Shaping a minibinder against peptide deformylase

Peptide deformylase is the bacterial enzyme that removes the formyl group from the start of newly made proteins. The site considered here consists mostly of beta strands, with contributions from nearby loops and a helix, and it mixes hydrophobic and charged side chains.

Target sequence: MIMEIRKIGDPILKIKAKKVEKIDEKVKNLVRDMIETMKFSNGVGLAAPQVGESLRIIVVDYEENPIAFINPEILEMDGEVLDYEGCLSVPGVEVPIKRAERIIFKAQDLQGRTKRYKAKGLLARVIQHEVDHLEGILILDRAVEESTLAEEK

Starting binder, a helical design of 71 residues: QARTLRERLKDRFYSHQRQGKPFTSNDYMVALLQGPDDEADEALADRVHEFFDENDDDALTEEELRALVAQ

In silico complex, binder last:
């Protein structure tokens, strides 16, 4: 089912999402609907607060491969890359944001198994973006100032 | 029939090799999470995870793949 994407101004986007305590059929159905919504909207990532569910669930699309993470937690960050990011919840806006080039994070899969993962590049950027949504952080909160951009020419 | 983790890892590795692309931790994550959960695959997943956790070189070689899947 395609879900409504909540937009900037909605209080759900600014609160800290709740940990998923049980990965049941409701959670699995939500993940399915989030992936469908992400694809329909041509997004490369989506967090549950963006569809009105204050839960620590993200989905990402990597090279047309949708992946879901439950209770993701970034453990380590390395490197720094400045690039532009948009957000389905902040339409018409792209802002420059510094992200770690490489991350180590842990998360549960849909069977509840917790594993450590290493991600880099665009995938690392998308995961950091979606984890920010779980903390109530939007891209406008992290945007690099224009004077900093001029120095990097 | 759903493909095993072993088959998904091999398929993705050799596809990347044919394209001259490295197989990195991102590719392992795709292979791991796109298939059905299978308890028989957990040992292989743990070995591949430990490989990328211990190695900073970002790319799996064919020799390393063969060693990981042989167990």
């Amino acid at each position: 089912m395609i879900m409504e994407i909540r937009k900037i101004g909605d209080p759900i986007l600014k609160i800290k999402a709740k940990k998923v305590e049980k990965i049941d059929e409701k959670v699995k159905n939500l993940v399915r609907d989030m992936i469908e919504t992400m694809k329909f909207s041509n997004g490369v990532g989506l967090a549950a607060p963006q569809v009105g569910e204050s839960l620590r669930i993200i989905v990402v699309d990597y090279e047309e491969n949708p992946i879901a993470f439950i209770n993701p937690e970034i453990l380590e960050m390395d490197g720094e890359v400045l690039d532009y990011e948009g957000c389905l919840s902040v339409p018409g806006v792209e802002v420059p944001i510094k992200r770690a080039e490489r991350i180590i994070f842990k998360a549960q899969d849909l069977q509840g198994r917790t594993k450590r993962y290493k991600a880099k590049g665009l995938l690392a950027r998308v995961i950091q973006h979606e984890v920010d949504h779980l903390e109530g952080i939007l891209i406008l909160d992290r945007a690099v100032e224009e004077s900093t951009l001029a120095e990097e020419k | 029939q759903a493909r095993t983790l072993r088959e998904r890892l091999k398929d993705r590795f050799y596809s990347h090799q044919r394209q001259g692309k490295p197989f990195t931790s991102n590719d392992y994550m795709v292979a791991l999470l796109q298939g059905p959960d299978d308890e028989a695959d957990e040992a292989l997943a743990d070995r591949v995870h430990e490989f990328f956790d211990e190695n900073d070189d970002d790319a799996l070689t064919e020799e390393e793949l063969r060693a990981l899947v042989a167990q």

Every structure below, and every gain or loss in binding, was computed rather than measured. Each variant made its swaps in the best binder so far, called the baseline.

The first variant changed lysine 21 to arginine, leucine 33 to alanine and histidine 49 to isoleucine, and the predicted effect on binding was highly favorable. Arg21 formed a salt bridge with target Glu63, which the lysine had only grazed. Ala33, on the second helix, kept target Ile67 but gave up Phe69 and Tyr117. Ile49, on the third, lost a hydrogen bond to the backbone of target Arg116 but rested against both that residue and Tyr117. No swap could be credited alone, and all three entered the baseline.

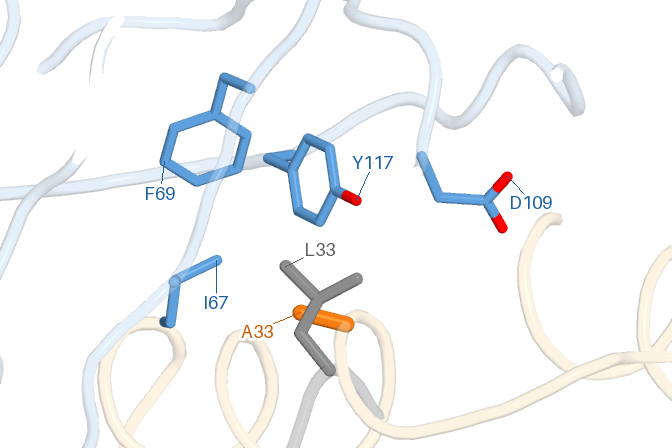
Leucine 33 to alanine, with the old side chain in gray, the new one in orange, and target Ile67, Phe69 and Tyr117 in blue. Here and below, any dashes link polar atoms that lie close in one sampled model; the text goes by what most predictions agree on, which may be fewer bonds.

With arginine 21 to lysine and aspartate 58 to glutamine, the modelled interaction was greatly weakened. Lys21 still paired with target Glu63, but neutral Gln58 lost the salt bridge to target Lys120, making that missing charge a plausible cause.

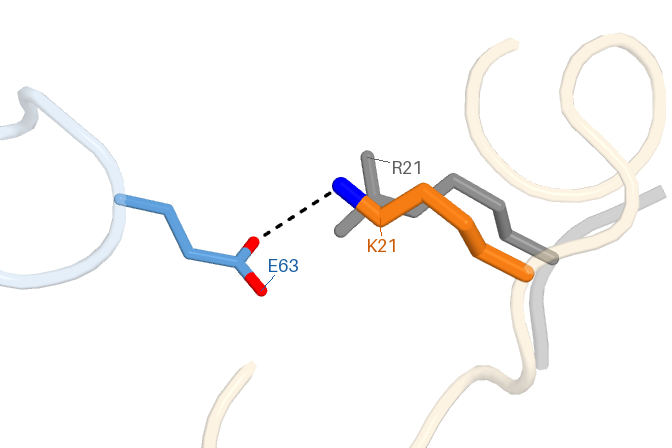
Arginine 21 to lysine beside target Glu63.

Swapping arginine 12 to lysine, asparagine 26 to tyrosine and aspartate 27 to leucine was expected to be very detrimental, and the binder could not be placed reliably. Asn26 had nestled against target Tyr62 and Leu123 while hydrogen bonding to the backbone of Lys120. A tyrosine ring may have been too large for that space.

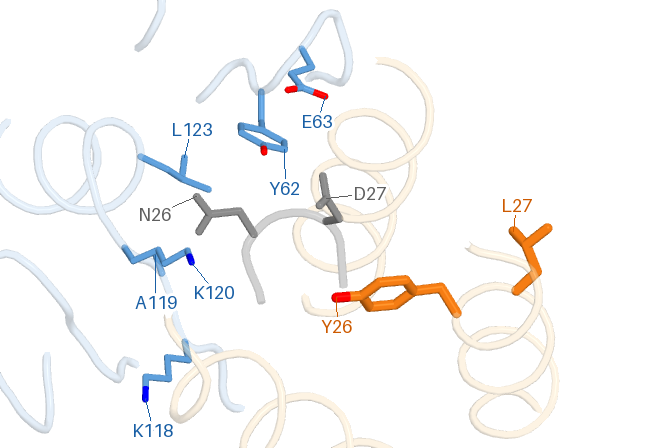
Asparagine 26 to tyrosine and aspartate 27 to leucine, overlaid on the baseline pose near target Tyr62, Glu63 and Lys120.

The computed effect of aspartate 37 to glutamate, isoleucine 49 to valine and aspartate 58 to tyrosine was strongly unfavorable. The swaps put at risk salt bridges to target Lys115 and Lys120 and packing against Arg116 and Tyr117, but without a trustworthy pose the cause stayed open.

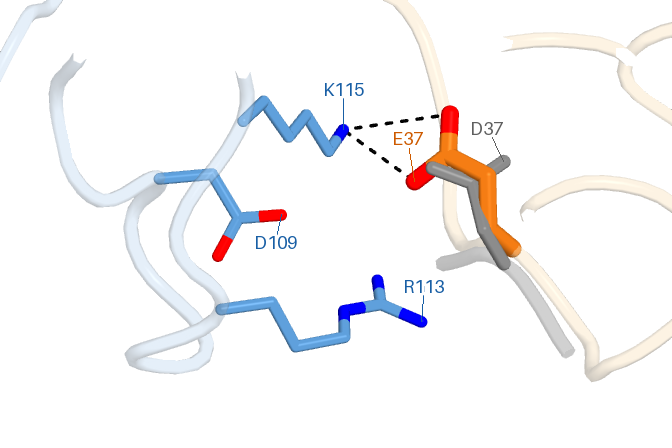
Aspartate 37 to glutamate near target Asp109, Arg113 and Lys115.

In the variant with asparagine 26 to glutamine, alanine 33 to isoleucine and aspartate 58 to glycine, predicted binding fell sharply. Gln26 kept the asparagine's contacts, and Ile33 still touched target Ile67. Gly58, however, lost the salt bridge to target Lys120, and binder Thr24 also let go of that lysine, suggesting a looser hold at this end of the site.

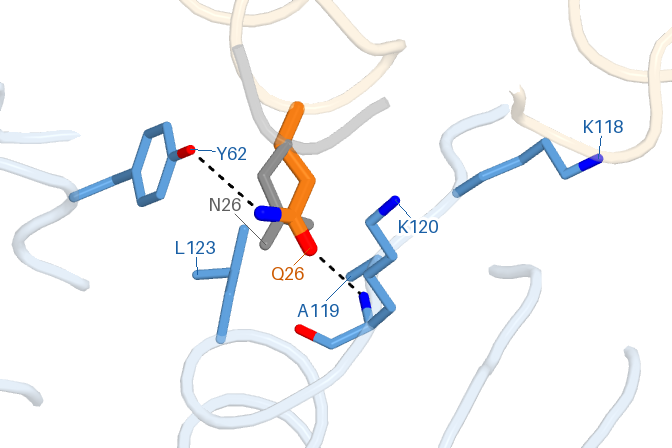
Asparagine 26 to glutamine among target Tyr62, Ala119, Lys120 and Leu123.

Changing asparagine 26 to aspartate, alanine 33 to methionine and glycine 35 to serine was predicted to do considerable harm, and left the binder's position uncertain. Aspartate resembles asparagine in shape, but its charged side chain cannot donate a hydrogen bond, which may have mattered beside the backbone of target Lys120.

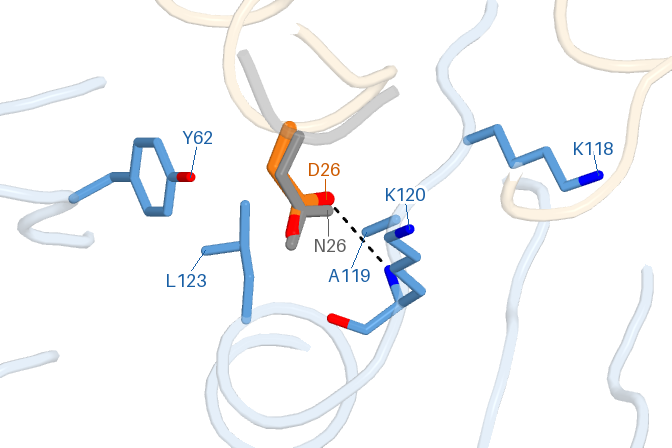
Asparagine 26 to aspartate near target Tyr62, Lys120 and Leu123.

The modelled effect of methionine 29 to histidine and glycine 35 to threonine was severely detrimental, with no dependable pose. Met29 had lain across a hydrophobic target patch including Phe69, Phe105, Tyr117 and Leu123, probably a poor home for a polar ring. Threonine may also have strained the loop where Gly35 made a backbone hydrogen bond to target Lys115.

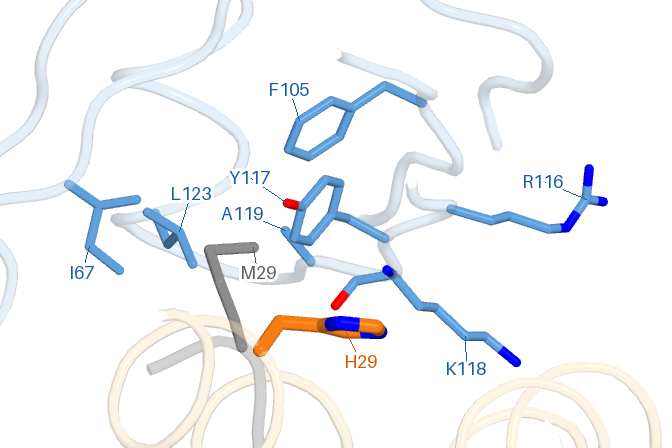
Methionine 29 to histidine facing target Ile67, Phe105, Tyr117 and Leu123.

With glycine 35 to aspartate and proline 36 to tyrosine, the predicted interaction was weakened. Tyr36 gained contacts with target Arg113 and Lys115, but binder Asp37 lost its bonds to both. Asp35 also brought a negative charge close to target Asp109, a likely source of repulsion.

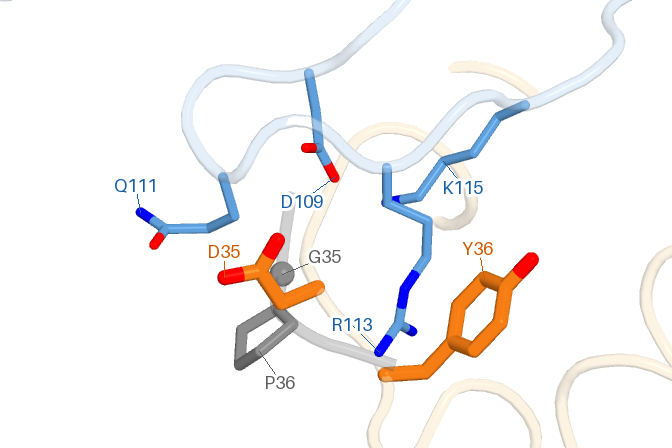
Glycine 35 to aspartate and proline 36 to tyrosine beside target Asp109, Arg113 and Lys115.

Swapping lysine 10 to glutamate, arginine 21 to lysine and serine 25 to alanine was expected to hurt binding. The swapped residues' contacts did not explain why: position 10 stayed clear of the target, Lys21 still paired with target Glu63, and Ala25 still touched target Lys118. Elsewhere, binder Met29 lost some packing, while polar contacts were both gained and lost.

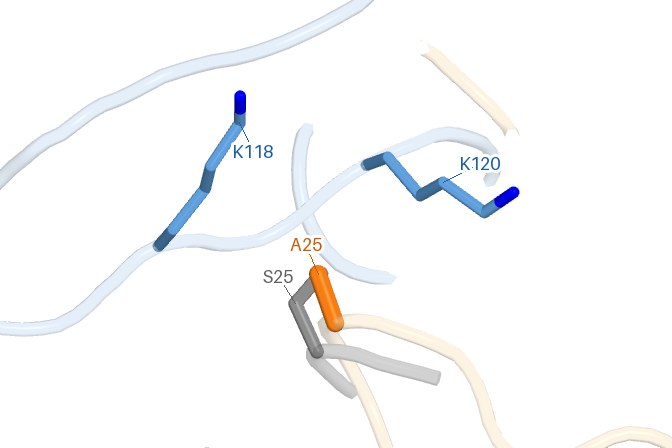
Serine 25 to alanine near target Lys118 and Lys120.

The computed effect of aspartate 27 to asparagine and aspartate 58 to glutamate was unfavorable. Asn27 replaced a like-charge encounter with target Glu63 by a hydrogen bond, but gave up the bond to target Tyr62. Glu58 lost target Lys120, which paired with binder Asp57 instead, hinting that length mattered at position 58 as well as charge.

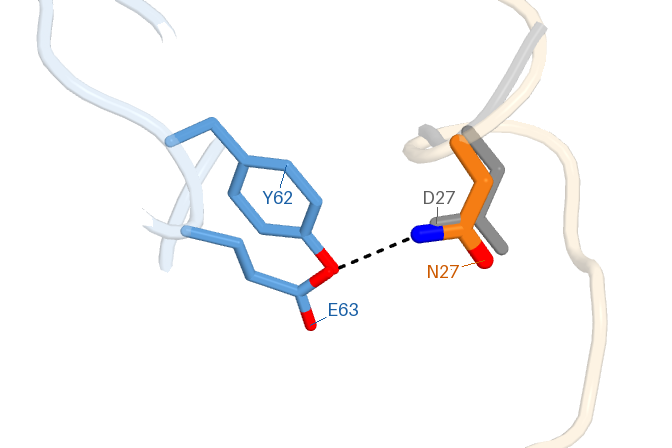
Aspartate 27 to asparagine beside target Tyr62 and Glu63.

In the variant with asparagine 26 to valine, valine 30 to glutamine and aspartate 53 to threonine, modelled binding was much weaker, and no reliable arrangement emerged. Valine has no side-chain group to replace the Asn26 hydrogen bond, and glutamine may have fitted poorly where Val30 had rested against target Tyr62 and Asn65.

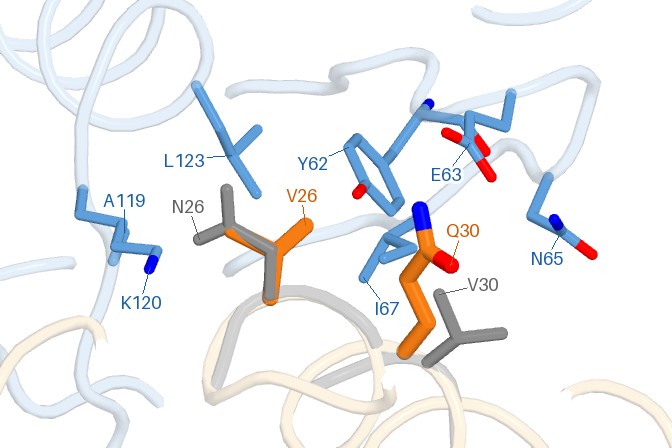
Asparagine 26 to valine and valine 30 to glutamine, overlaid on the baseline pose near target Tyr62, Asn65 and Leu123.

Changing methionine 29 to alanine and alanine 59 to valine was predicted to benefit binding. Ala29 only brushed the hydrophobic patch, and position 59 made no lasting contact before or after. However, binder Ala33 now reached target Tyr117, and binder Asp53 formed a salt bridge with target Arg116. The smaller side chain may have let the helices settle differently, though neither swap was tested alone. Both joined the baseline.

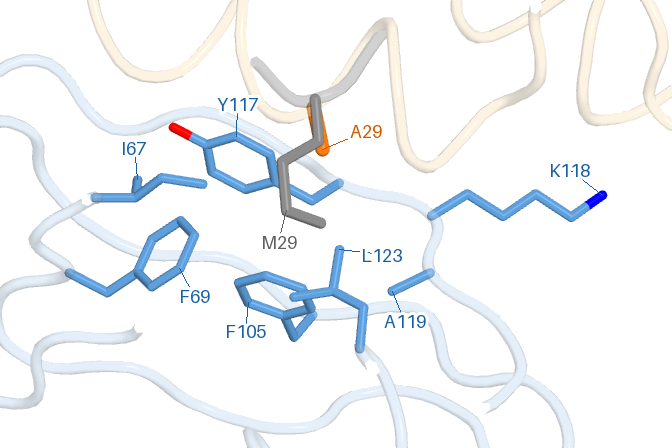
Methionine 29 to alanine facing target Phe69, Phe105, Tyr117 and Leu123.

The predicted effect of serine 25 to leucine, valine 30 to serine and aspartate 58 to asparagine was very damaging, and the pose was unresolved. Ser30 offered less hydrophobic surface to target Tyr62 and Ile67, and Asn58 had no charge for target Lys120. Either could have contributed, as could the added bulk at position 25.

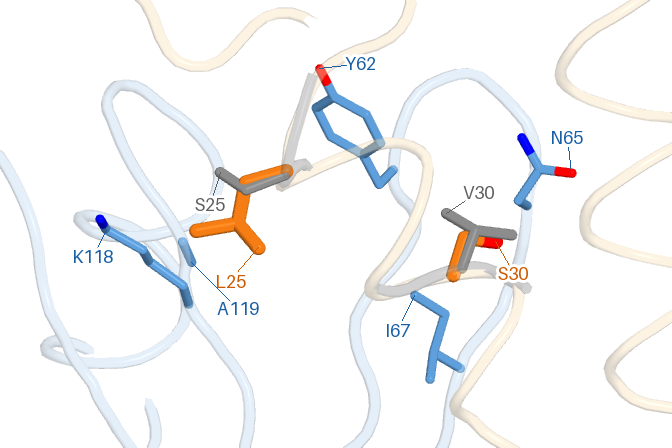
Valine 30 to serine and serine 25 to leucine, overlaid on the baseline pose near target Tyr62, Ile67 and Lys118.

With arginine 21 to asparagine and aspartate 38 to glutamate, the computed interaction was greatly weakened. Position 38 only skimmed target Arg113 in either form. The likelier cause was the short, neutral Asn21, which lost the salt bridge to target Glu63.

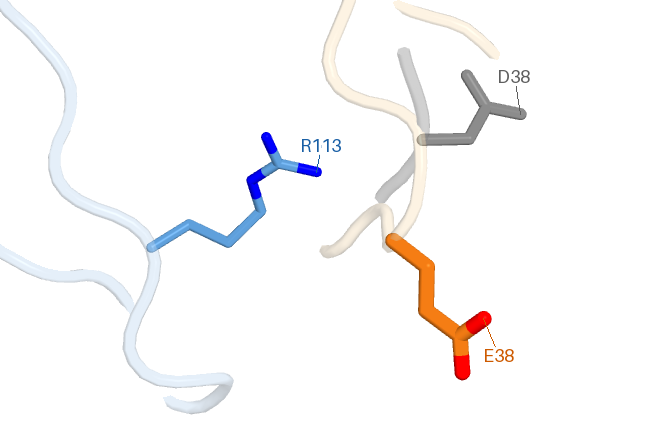
Aspartate 38 to glutamate near target Arg113.

Swapping lysine 10 to alanine, aspartate 46 to glutamate and aspartate 53 to glutamate was expected to help binding. Glu46 made a new salt bridge to target Arg116, while Glu53 kept its own bridge to that arginine and added packing against target Ile104. Glutamate's extra carbon plausibly supplied the reach. Position 10 remained off the interface, and binder Asp58 gained a bridge to target Lys118. All three swaps were carried forward.

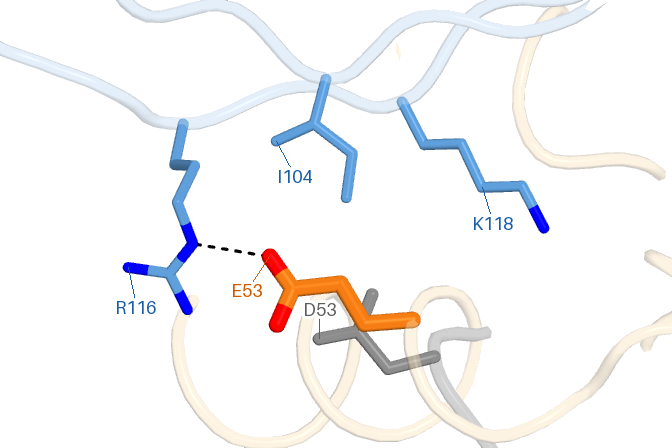
Aspartate 53 to glutamate beside target Ile104, Arg116 and Lys118.

The modelled effect of asparagine 26 to glutamine and valine 30 to arginine was strongly detrimental, leaving no credible placement. These positions sat one helical turn apart, both against target Tyr62, so lengthening them together may have crowded that surface.

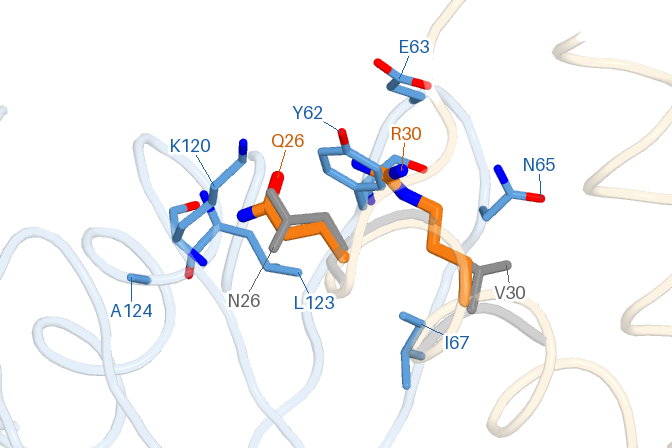
Asparagine 26 to glutamine and valine 30 to arginine, overlaid on the baseline pose near target Tyr62, Asn65 and Leu123.

In the variant with arginine 12 to glutamine, serine 25 to aspartate and isoleucine 49 to glutamate, predicted binding dropped steeply. Gln12 kept the hydrogen bond to target Asn65, but Asp25 hardly met target Lys118, and Glu49 lost most of the packing along target Arg116 to Lys118. The binder's Glu46 salt bridge and Phe52 backbone hydrogen bond also disappeared. Despite the positive charges nearby, acids seemed a poor substitute for close packing.

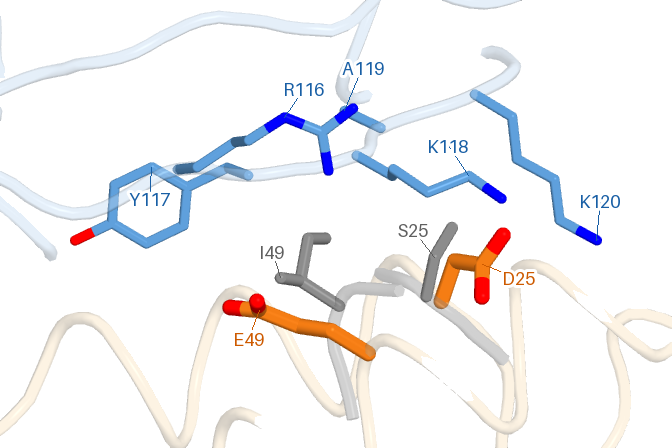
Isoleucine 49 to glutamate and serine 25 to aspartate along target Arg116, Tyr117 and Lys118.

Changing serine 25 to tyrosine, valine 30 to glutamine and leucine 32 to isoleucine was predicted to be very harmful. Leu32 had lain against target Lys115 and Tyr117, and isoleucine's different branching could have disturbed that fit, just as the larger residues at 25 and 30 could have disturbed theirs. The pose was too uncertain to tell.

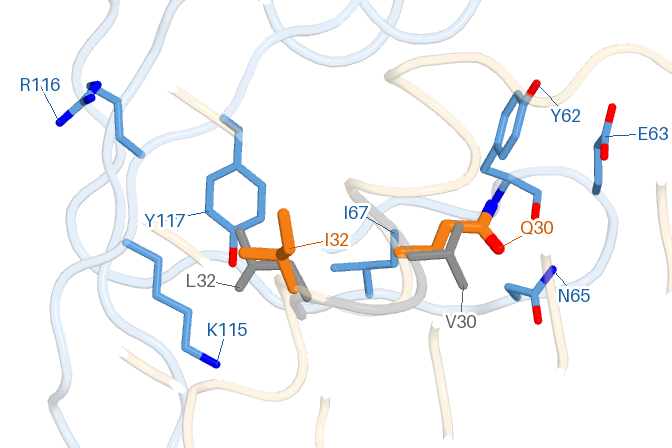
Leucine 32 to isoleucine and valine 30 to glutamine, overlaid on the baseline pose near target Tyr62, Asn65, Lys115 and Tyr117.

The best design overall therefore carried Ala10, Arg21, Ala29, Ala33, Glu46, Ile49, Glu53 and Val59. It was predicted to bind far better than the start, with a confidently modelled interface.

Final sequence: QARTLRERLADRFYSHQRQGRPFTSNDYAVALAQGPDDEADEALAERVIEFFEENDDDVLTEEELRALVAQ

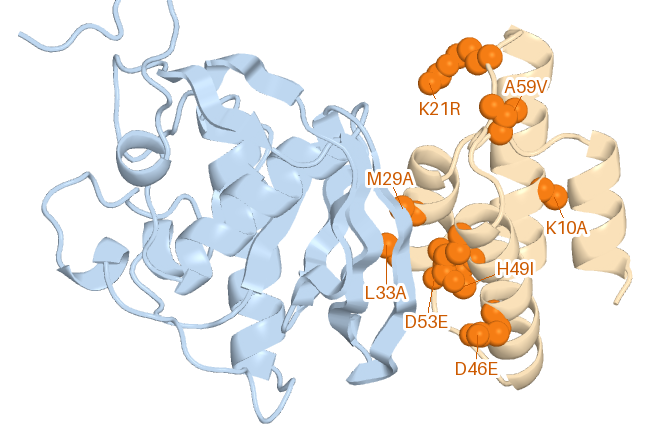
The final complex, with the target in pale blue, the binder in pale orange, and side chains that differ from the start as orange spheres.

For this target, the predictions favored compact side chains on the binder's second helix: Ser25 against target Lys118, Asn26 bonding to the backbone of target Lys120, Val30 against target Tyr62, and alanines at 29 and 33 facing target Tyr117. Larger hydrophobic residues suited binder positions 32 and 49, where leucine and isoleucine lay along the target strand bearing Tyr117. Binder Leu32, Gly35 and Phe52 added backbone hydrogen bonds to that strand.

Around this core, they favored complementary charges of suitable length: binder Arg21 for target Glu63, binder Asp37 for target Lys115, binder Glu46 and Glu53 for target Arg116, and binder Asp58 for target Lys118 and Lys120. They argued against replacing Arg21, Asn26, Val30, Gly35 or Asp58, adding bulk at 25, or putting acids at 25 and 49. Because every variant combined swaps, each of these preferences remained an inference from changes made together.